The target is holo-[acyl-carrier-protein] synthase: MELRNGMDLVEVDRIARAMETGPFLRRFFSPEEQAYFLLRKQAPQTVAANFAAKEAFAKAMGTGVRGFALREVAVLRDPLGRPYLALSGRAAALGEGWRFAVSLTHTQTTAGAVITAWKE

The starting nanobody, numbered sequentially along its chain: QVQLQESGGGLVQAGGSLRLSCAASGTVSSIIIYGWYRQAPGKERELVAGIDNSGDTGYADSVKSRFTISRDNAKNTVYLQMNSLKPEDTAVYYCAAFANRPRLKTYWGQGTQVTVSS

Predicted complex (target, then binder):
Amino acid sequence: MELRNGMDLVEVDRIARAMETGPFLRRFFSPEEQAYFLLRKQAPQTVAANFAAKEAFAKAMGTGVRGFALREVAVLRDPLGRPYLALSGRAAALGEGWRFAVSLTHTQTTAGAVITAWKE
Amino acid sequence: QVQLQESGGGLVQAGGSLRLSCAASGTVSSIIIYGWYRQAPGKERELVAGIDNSGDTGYADSVKSRFTISRDNAKNTVYLQMNSLKPEDTAVYYCAAFANRPRLKTYWGQGTQVTVSS
Repeated sequence: MELRNGMDLVEVDRIARAMETGPFLRRFFSPEEQAYFLLRKQAPQTVAANFAAKEAFAKAMGTGVRGFALREVAVLRDPLGRPYLALSGRAAALGEGWRFAVSLTHTQTTAGAVITAWKE
Repeated sequence: QVQLQESGGGLVQAGGSLRLSCAASGTVSSIIIYGWYRQAPGKERELVAGIDNSGDTGYADSVKSRFTISRDNAKNTVYLQMNSLKPEDTAVYYCAAFANRPRLKTYWGQGTQVTVSS
């Protein structure tokens, strides 16, 4: 079994300010993520946590944010509210053969994400 | 598979109202969120309103208080009531459904044109 980890922290205020620009959500988040944020009243902590998870994915795969768009790493919730990754495009190609676990957290000022990736 | 069909678009004068409908068919029990998106000429598609299975709703700031999303589960239909329409609301409006079975998938309707004249 091969195992990799990635982690990222994101300042919530940076995300809140970025959200004030029109294209930020459309550029970096999938349509599914955008709908989820809307239902969560566009809470900056929620958006920041999803953003941190995309960065954590890039770190776990060892590529940084090269060769795929961050919106291709959608961070979604199952019916029990648990976060998971839905990959598309180049991110899906990079993640082929890998399984992922996602954990999200935040304070009032900081959001964080941990990605664990493994293959048998 | 989910199919979505929008209706109710048209030409209306500024200040007027329209009600859009989105009828869903197929494996509708898998849908967890409905959304309305719009795309104006030369612009990217943007989220306008969303509603989930518990009936919670959310709205973009540009349409808050003027638009109301609702659903009728018996008819598998989602509505967008658009009041106090402005010329900047002119766009093709798309219904979207986000289904979570077996994986999350997004389904789009073909769109309905809304044109608001001054």

Every structure and binding outcome here was computed rather than measured.

The first candidate changed the binder's Ile33 to Val, Asp56 to Ala, Gly58 to Ala and Leu104 to Ala. Ile33 had rested on target Leu39 and Leu104 on target Glu32 and Leu76, while the other two grazed the surface. Predicted binding after these edits fell sharply, and no reliable pose emerged. Trimming two hydrophobic contacts may have been responsible.

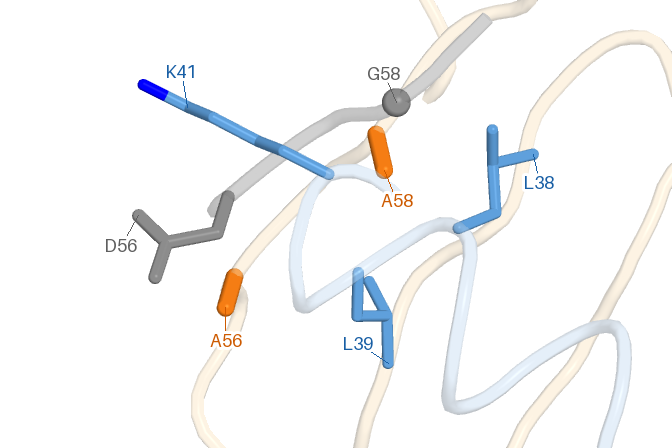
Gly58 to Ala and Asp56 to Ala (old side chains gray, new orange) beside target Leu38, Leu39 and Lys41 (blue). Dashes in these pictures mark polar contacts in a single prediction; some don't hold up in repeat predictions, and the text doesn't count them.

Gly50 to Asp altered a CDR2 residue that brushed target Leu38 and Leu39. Relative to the incumbent, still the starting design, modelled binding deteriorated badly. There was no convincing pose, perhaps because a carboxylate is costly to bury beside leucines.

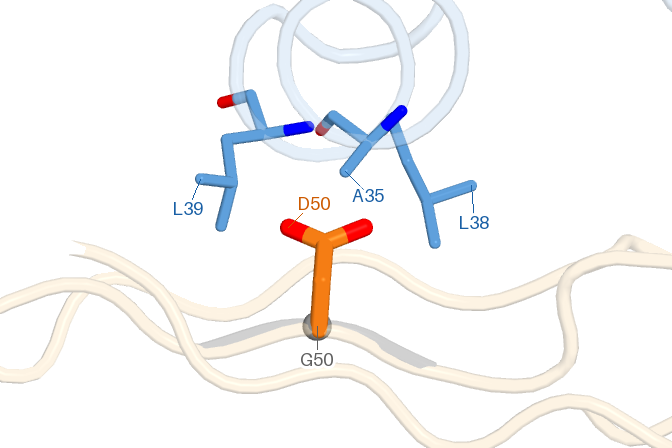
Gly50 to Asp, overlaid on the earlier pose, with target Ala35, Leu38 and Leu39.

Leu104 to Ile reshaped the CDR3 side chain lying against target Glu32 and Leu76. This candidate was predicted to bind tighter and became the incumbent. Ile104 kept the Leu76 contact, left Glu32 and made a backbone hydrogen bond to target Tyr84. Branching closer to the backbone may have positioned the loop for that bond.

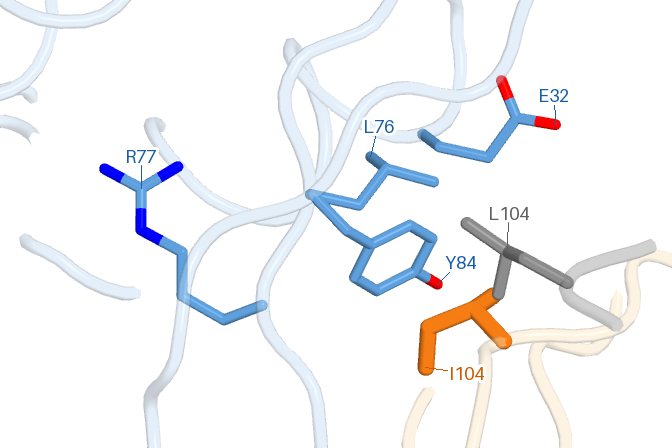
Leu104 to Ile among target Glu32, Leu76, Arg77 and Tyr84.

Gly50 to Trp put a large ring where glycine had skimmed target Leu38 and Leu39. Computed binding after the edit was greatly reduced, with no dependable pose. Since both acid and aromatic failed, the position probably lacked room.

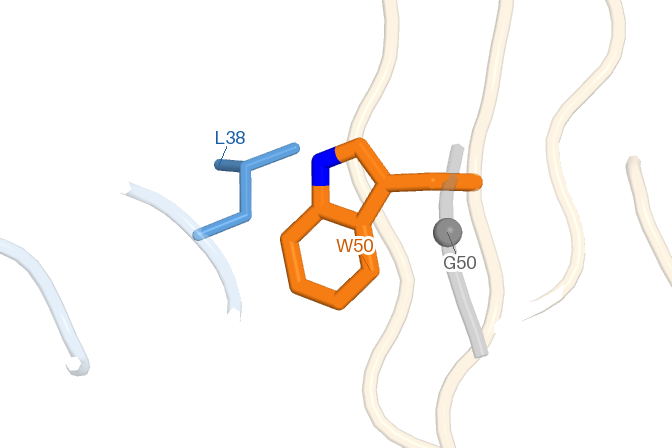
Gly50 to Trp beside target Leu38.

Next came Ile33 to Thr, Gly58 to Met, Asn100 to Asp and Arg103 to Trp. Ile33 had leaned on target Leu39 and Asn100 on target Pro79; the others made only glancing contact. Against the incumbent, predicted binding deteriorated steeply. The complex could not be placed with confidence, and no edit could be singled out.

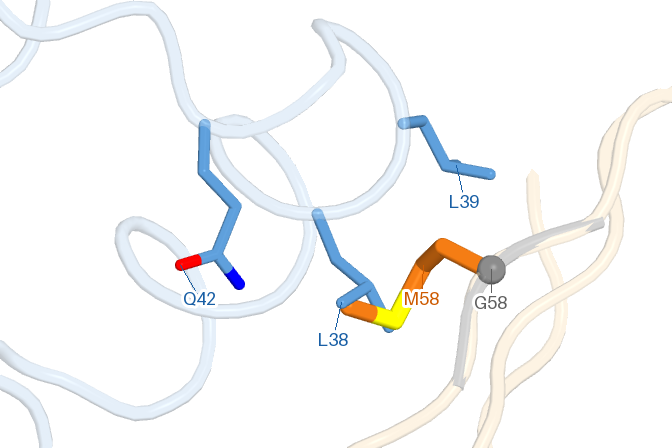
Gly58 to Met, overlaid on the earlier pose, with target Leu38, Leu39 and Gln42.

Another candidate combined Ile51 to Met, Asp52 to Val, Thr57 to Pro and Phe98 to Val. The first three had brushed target Leu39, while Phe98 covered target Pro31, Glu32 and Ala35. The variant was expected to bind far more weakly and had no clear pose. Losing the ring or forcing proline into CDR2 could each have hurt.

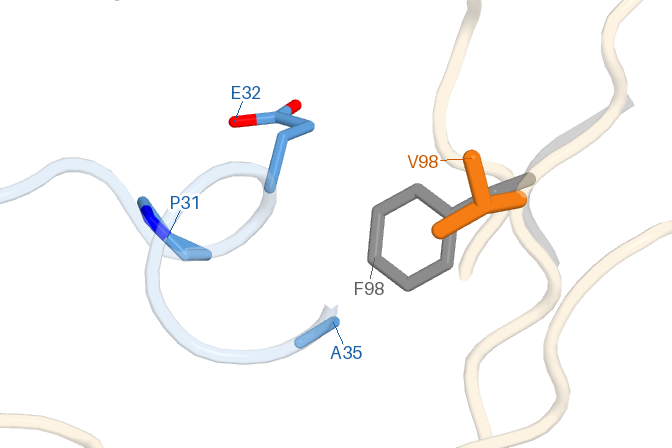
Phe98 to Val facing target Pro31, Glu32 and Ala35.

Arg103 to Leu removed a charged CDR3 residue that only just reached target Tyr84. Modelled binding after this edit was reduced. Leu103 found no lasting contact, although so small a loss hardly explains the result.

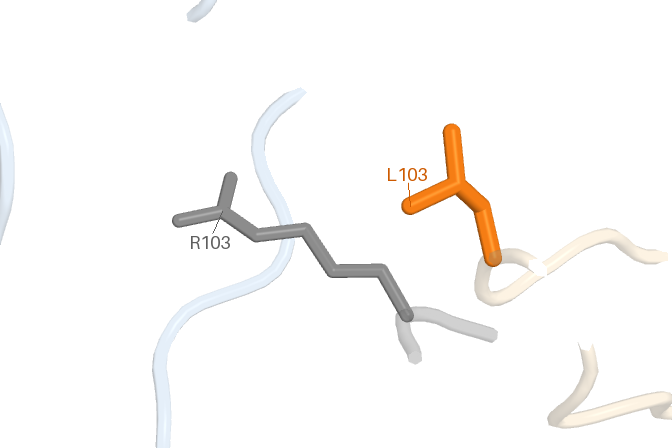
Arg103 to Leu, with the old binder overlaid on the new pose and no target residue near enough to draw.

Pro102 to Tyr changed a CDR3 residue with no consistent target partner. Relative to the incumbent, predicted binding improved, and the edit was kept. Tyr102 lightly touched target Asp78 and Pro79. In the framework, Glu44 met target Arg71 and Glu46 met target Arg26, although binder Lys43 also approached that like-charged Arg26. The benefit may have come from how the whole binder settled.

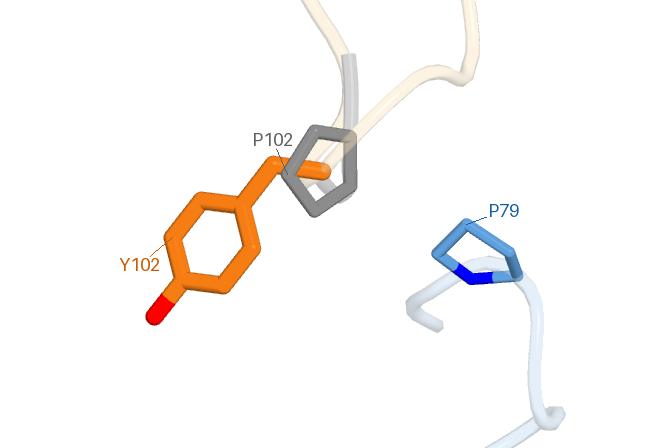
Pro102 to Tyr near target Pro79.

Ile51 to Gly, Gly58 to Arg, Tyr59 to His and Ile104 to Asn came together. The CDR2 residues had skirted the target's Leu38 and Leu39 patch, and Ile104 had engaged target Leu76 and Tyr84. This candidate was computed to bind much more weakly and lacked a trustworthy pose. Polar asparagine plausibly suited Leu76 poorly, though it was not tested alone.

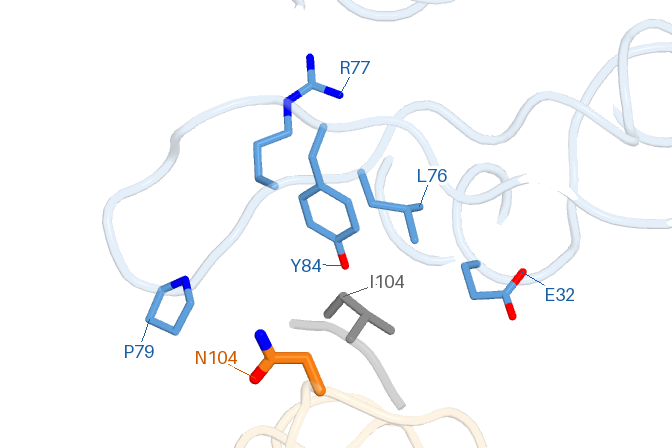
Ile104 to Asn, overlaid on the earlier pose, with target Glu32, Leu76 and Tyr84.

The next set was Ile51 to Leu, Tyr59 to Met, Phe98 to Ile and Ile104 to Val. The first two had grazed target Leu39 and Leu38, Phe98 sat on target Glu32 and Ala35, and Ile104 held target Leu76 and Tyr84. Predicted binding afterward was reduced. Ile98 missed Ala35, Val104 touched both partners without the hydrogen bond, and the framework contacts with the target arginines disappeared. Any of these losses could have mattered.

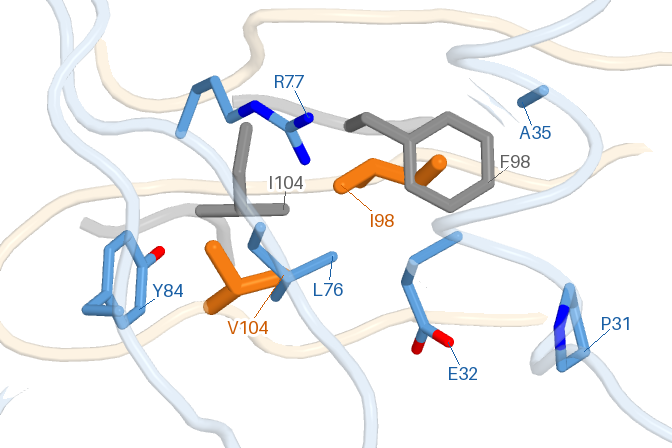
Ile104 to Val and Phe98 to Ile with target Glu32, Ala35, Leu76 and Tyr84.

Ile32 to Asn made a CDR1 position polar where there had been no stable contact. Compared with the incumbent, modelled binding deteriorated. Asn32 only brushed target Arg77. CDR2 gained contacts with target Leu39 and Lys41, but the framework left target Arg26 and Arg71, apparently a poor trade.

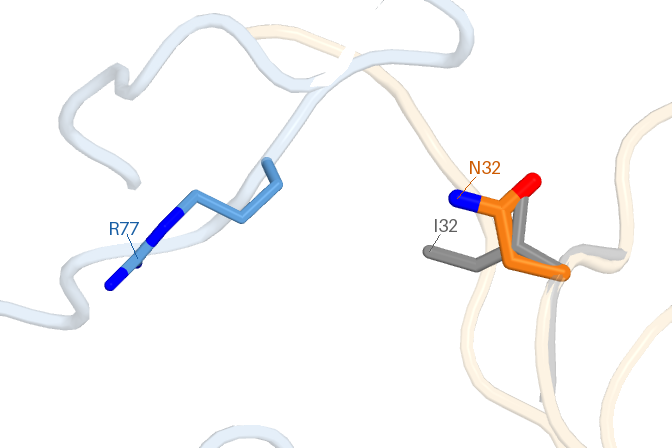
Ile32 to Asn near target Arg77, with the old binder overlaid on the new pose.

Phe98 to Ile, now alone, replaced the ring lying on target Glu32 and Ala35. The variant was predicted to bind far more weakly than the incumbent. Ile98 retained only Glu32, and binder Leu47 lost a backbone hydrogen bond to target Gln34. A broad, flat ring probably covered this helix better than a branched chain could.

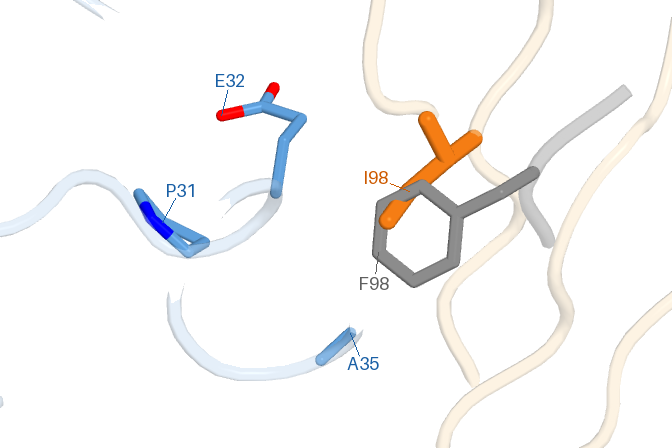
Phe98 to Ile against target Pro31, Glu32 and Ala35.

Arg103 to Trp replaced an arginine that by now rested on target Tyr84. Computed binding after the edit dropped sharply. Trp103 had no regular partner, and the framework again left target Arg26 and Arg71. With leucine also unfavorable, the position seemed to prefer a flexible, charged side chain.

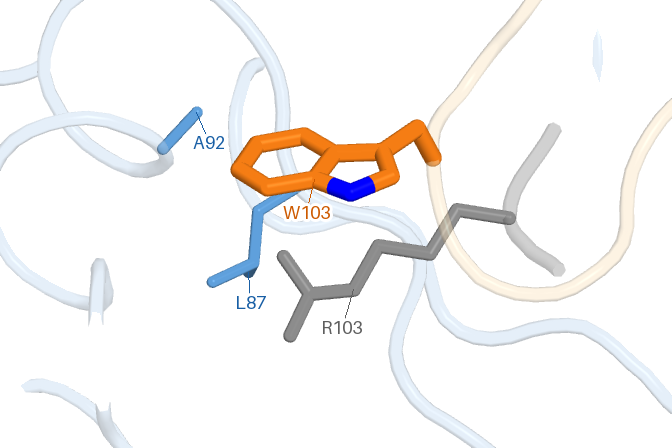
Arg103 to Trp near target Leu87 and Ala92, with the old binder overlaid on the new pose.

Asn100 to Trp enlarged the CDR3 residue touching target Pro79. Relative to the incumbent, predicted binding improved, so this candidate took over. Trp100 spread across target Asp78, Pro79 and Tyr84, and binder Phe98 regained target Pro31. In this pose, the extra packing likely outweighed binder Glu44 parting from target Arg71.

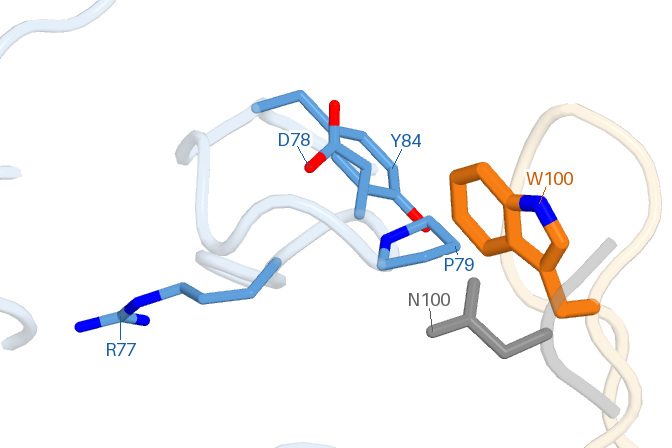
Asn100 to Trp with target Arg77, Asp78, Pro79 and Tyr84.

Ile31 to Val, Ile32 to Asn, Trp100 to Ser and Thr106 to Glu followed. Neither isoleucine had a steady partner, Trp100 lay on the target's Pro79 patch, and Thr106 hydrogen-bonded to target Glu32. The variant was modelled to bind far tighter and became the incumbent.

The pose shifted. Binder Asn32 and Ser100 both hydrogen-bonded to target Glu32 and Tyr84, Glu106 lay against target Pro31, and Val31 stayed free. Binder Ile33 added target Ala35 and Tyr36, while Glu46 lost its salt bridge to target Arg26. Small hydrogen-bond donors around the target's carboxylate plausibly helped, but no single edit can take the credit. Asn32 had hurt on its own, so its value seemed to depend on its neighbors.

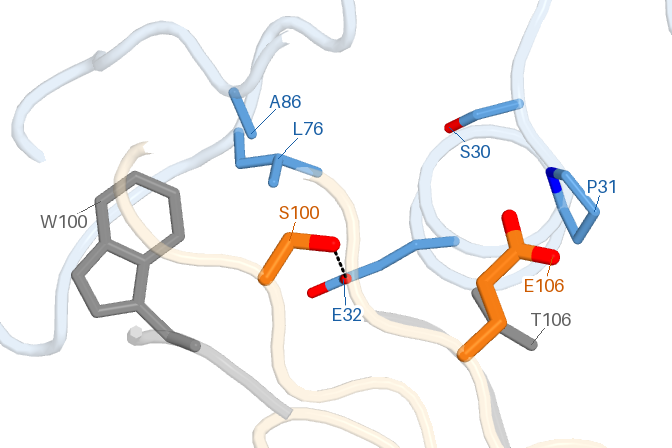
Trp100 to Ser and Thr106 to Glu near target Pro31, Glu32 and Leu76, with the old binder overlaid on the new pose.

Phe98 to Ile was tried in this shifted pose, where the ring covered target Pro31, Glu32 and Ala35. Predicted binding after the edit was greatly reduced. No credible pose remained, suggesting that the interface still relied on the ring.

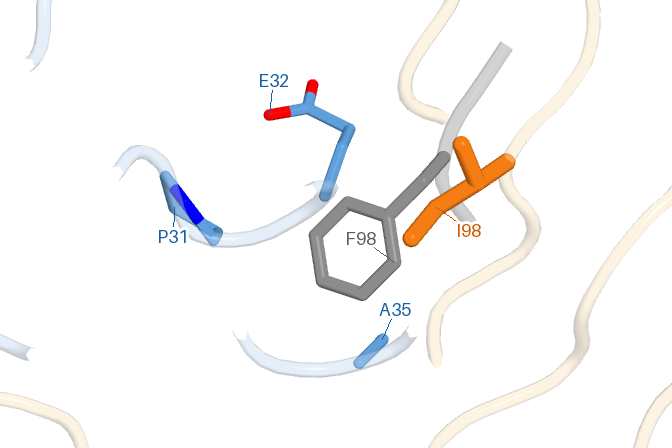
Phe98 to Ile beside target Pro31, Glu32 and Ala35.

The best design overall carried Ile31 to Val, Ile32 to Asn, Asn100 to Ser, Pro102 to Tyr, Leu104 to Ile and Thr106 to Glu. Its interface was modelled confidently, and it was predicted to bind far better than the start.

Its sequence: QVQLQESGGGLVQAGGSLRLSCAASGTVSSVNIYGWYRQAPGKERELVAGIDNSGDTGYADSVKSRFTISRDNAKNTVYLQMNSLKPEDTAVYYCAAFASRYRIKEYWGQGTQVTVSS

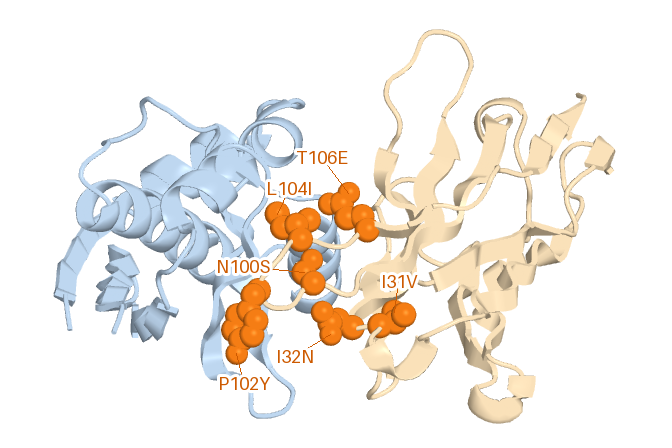
The final complex, with the target pale blue, the binder pale orange and side chains that differ from the start as orange spheres.

Against this target, the predictions favored hydrophobic cover for the helix running from Pro31 to Leu39. On the binder, that meant an aromatic Phe98 supported by Ile33, Leu47 and Trp108, with Tyr37 hydrogen-bonding to the helix backbone. They also favored small polar residues together at binder positions 32 and 100, bonding to target Glu32 and Tyr84. Isoleucine was preferred at binder position 104, where it finally lay against target Ala74, Ala86 and Leu87 and, like Tyr102, paired its backbone with that of Leu87.

The predictions argued against adding bulk or charge at binder Gly50, swapping Phe98 for a branched aliphatic residue, or making Arg103 hydrophobic. Every candidate with several CDR2 edits also lost ground, though each carried changes elsewhere too.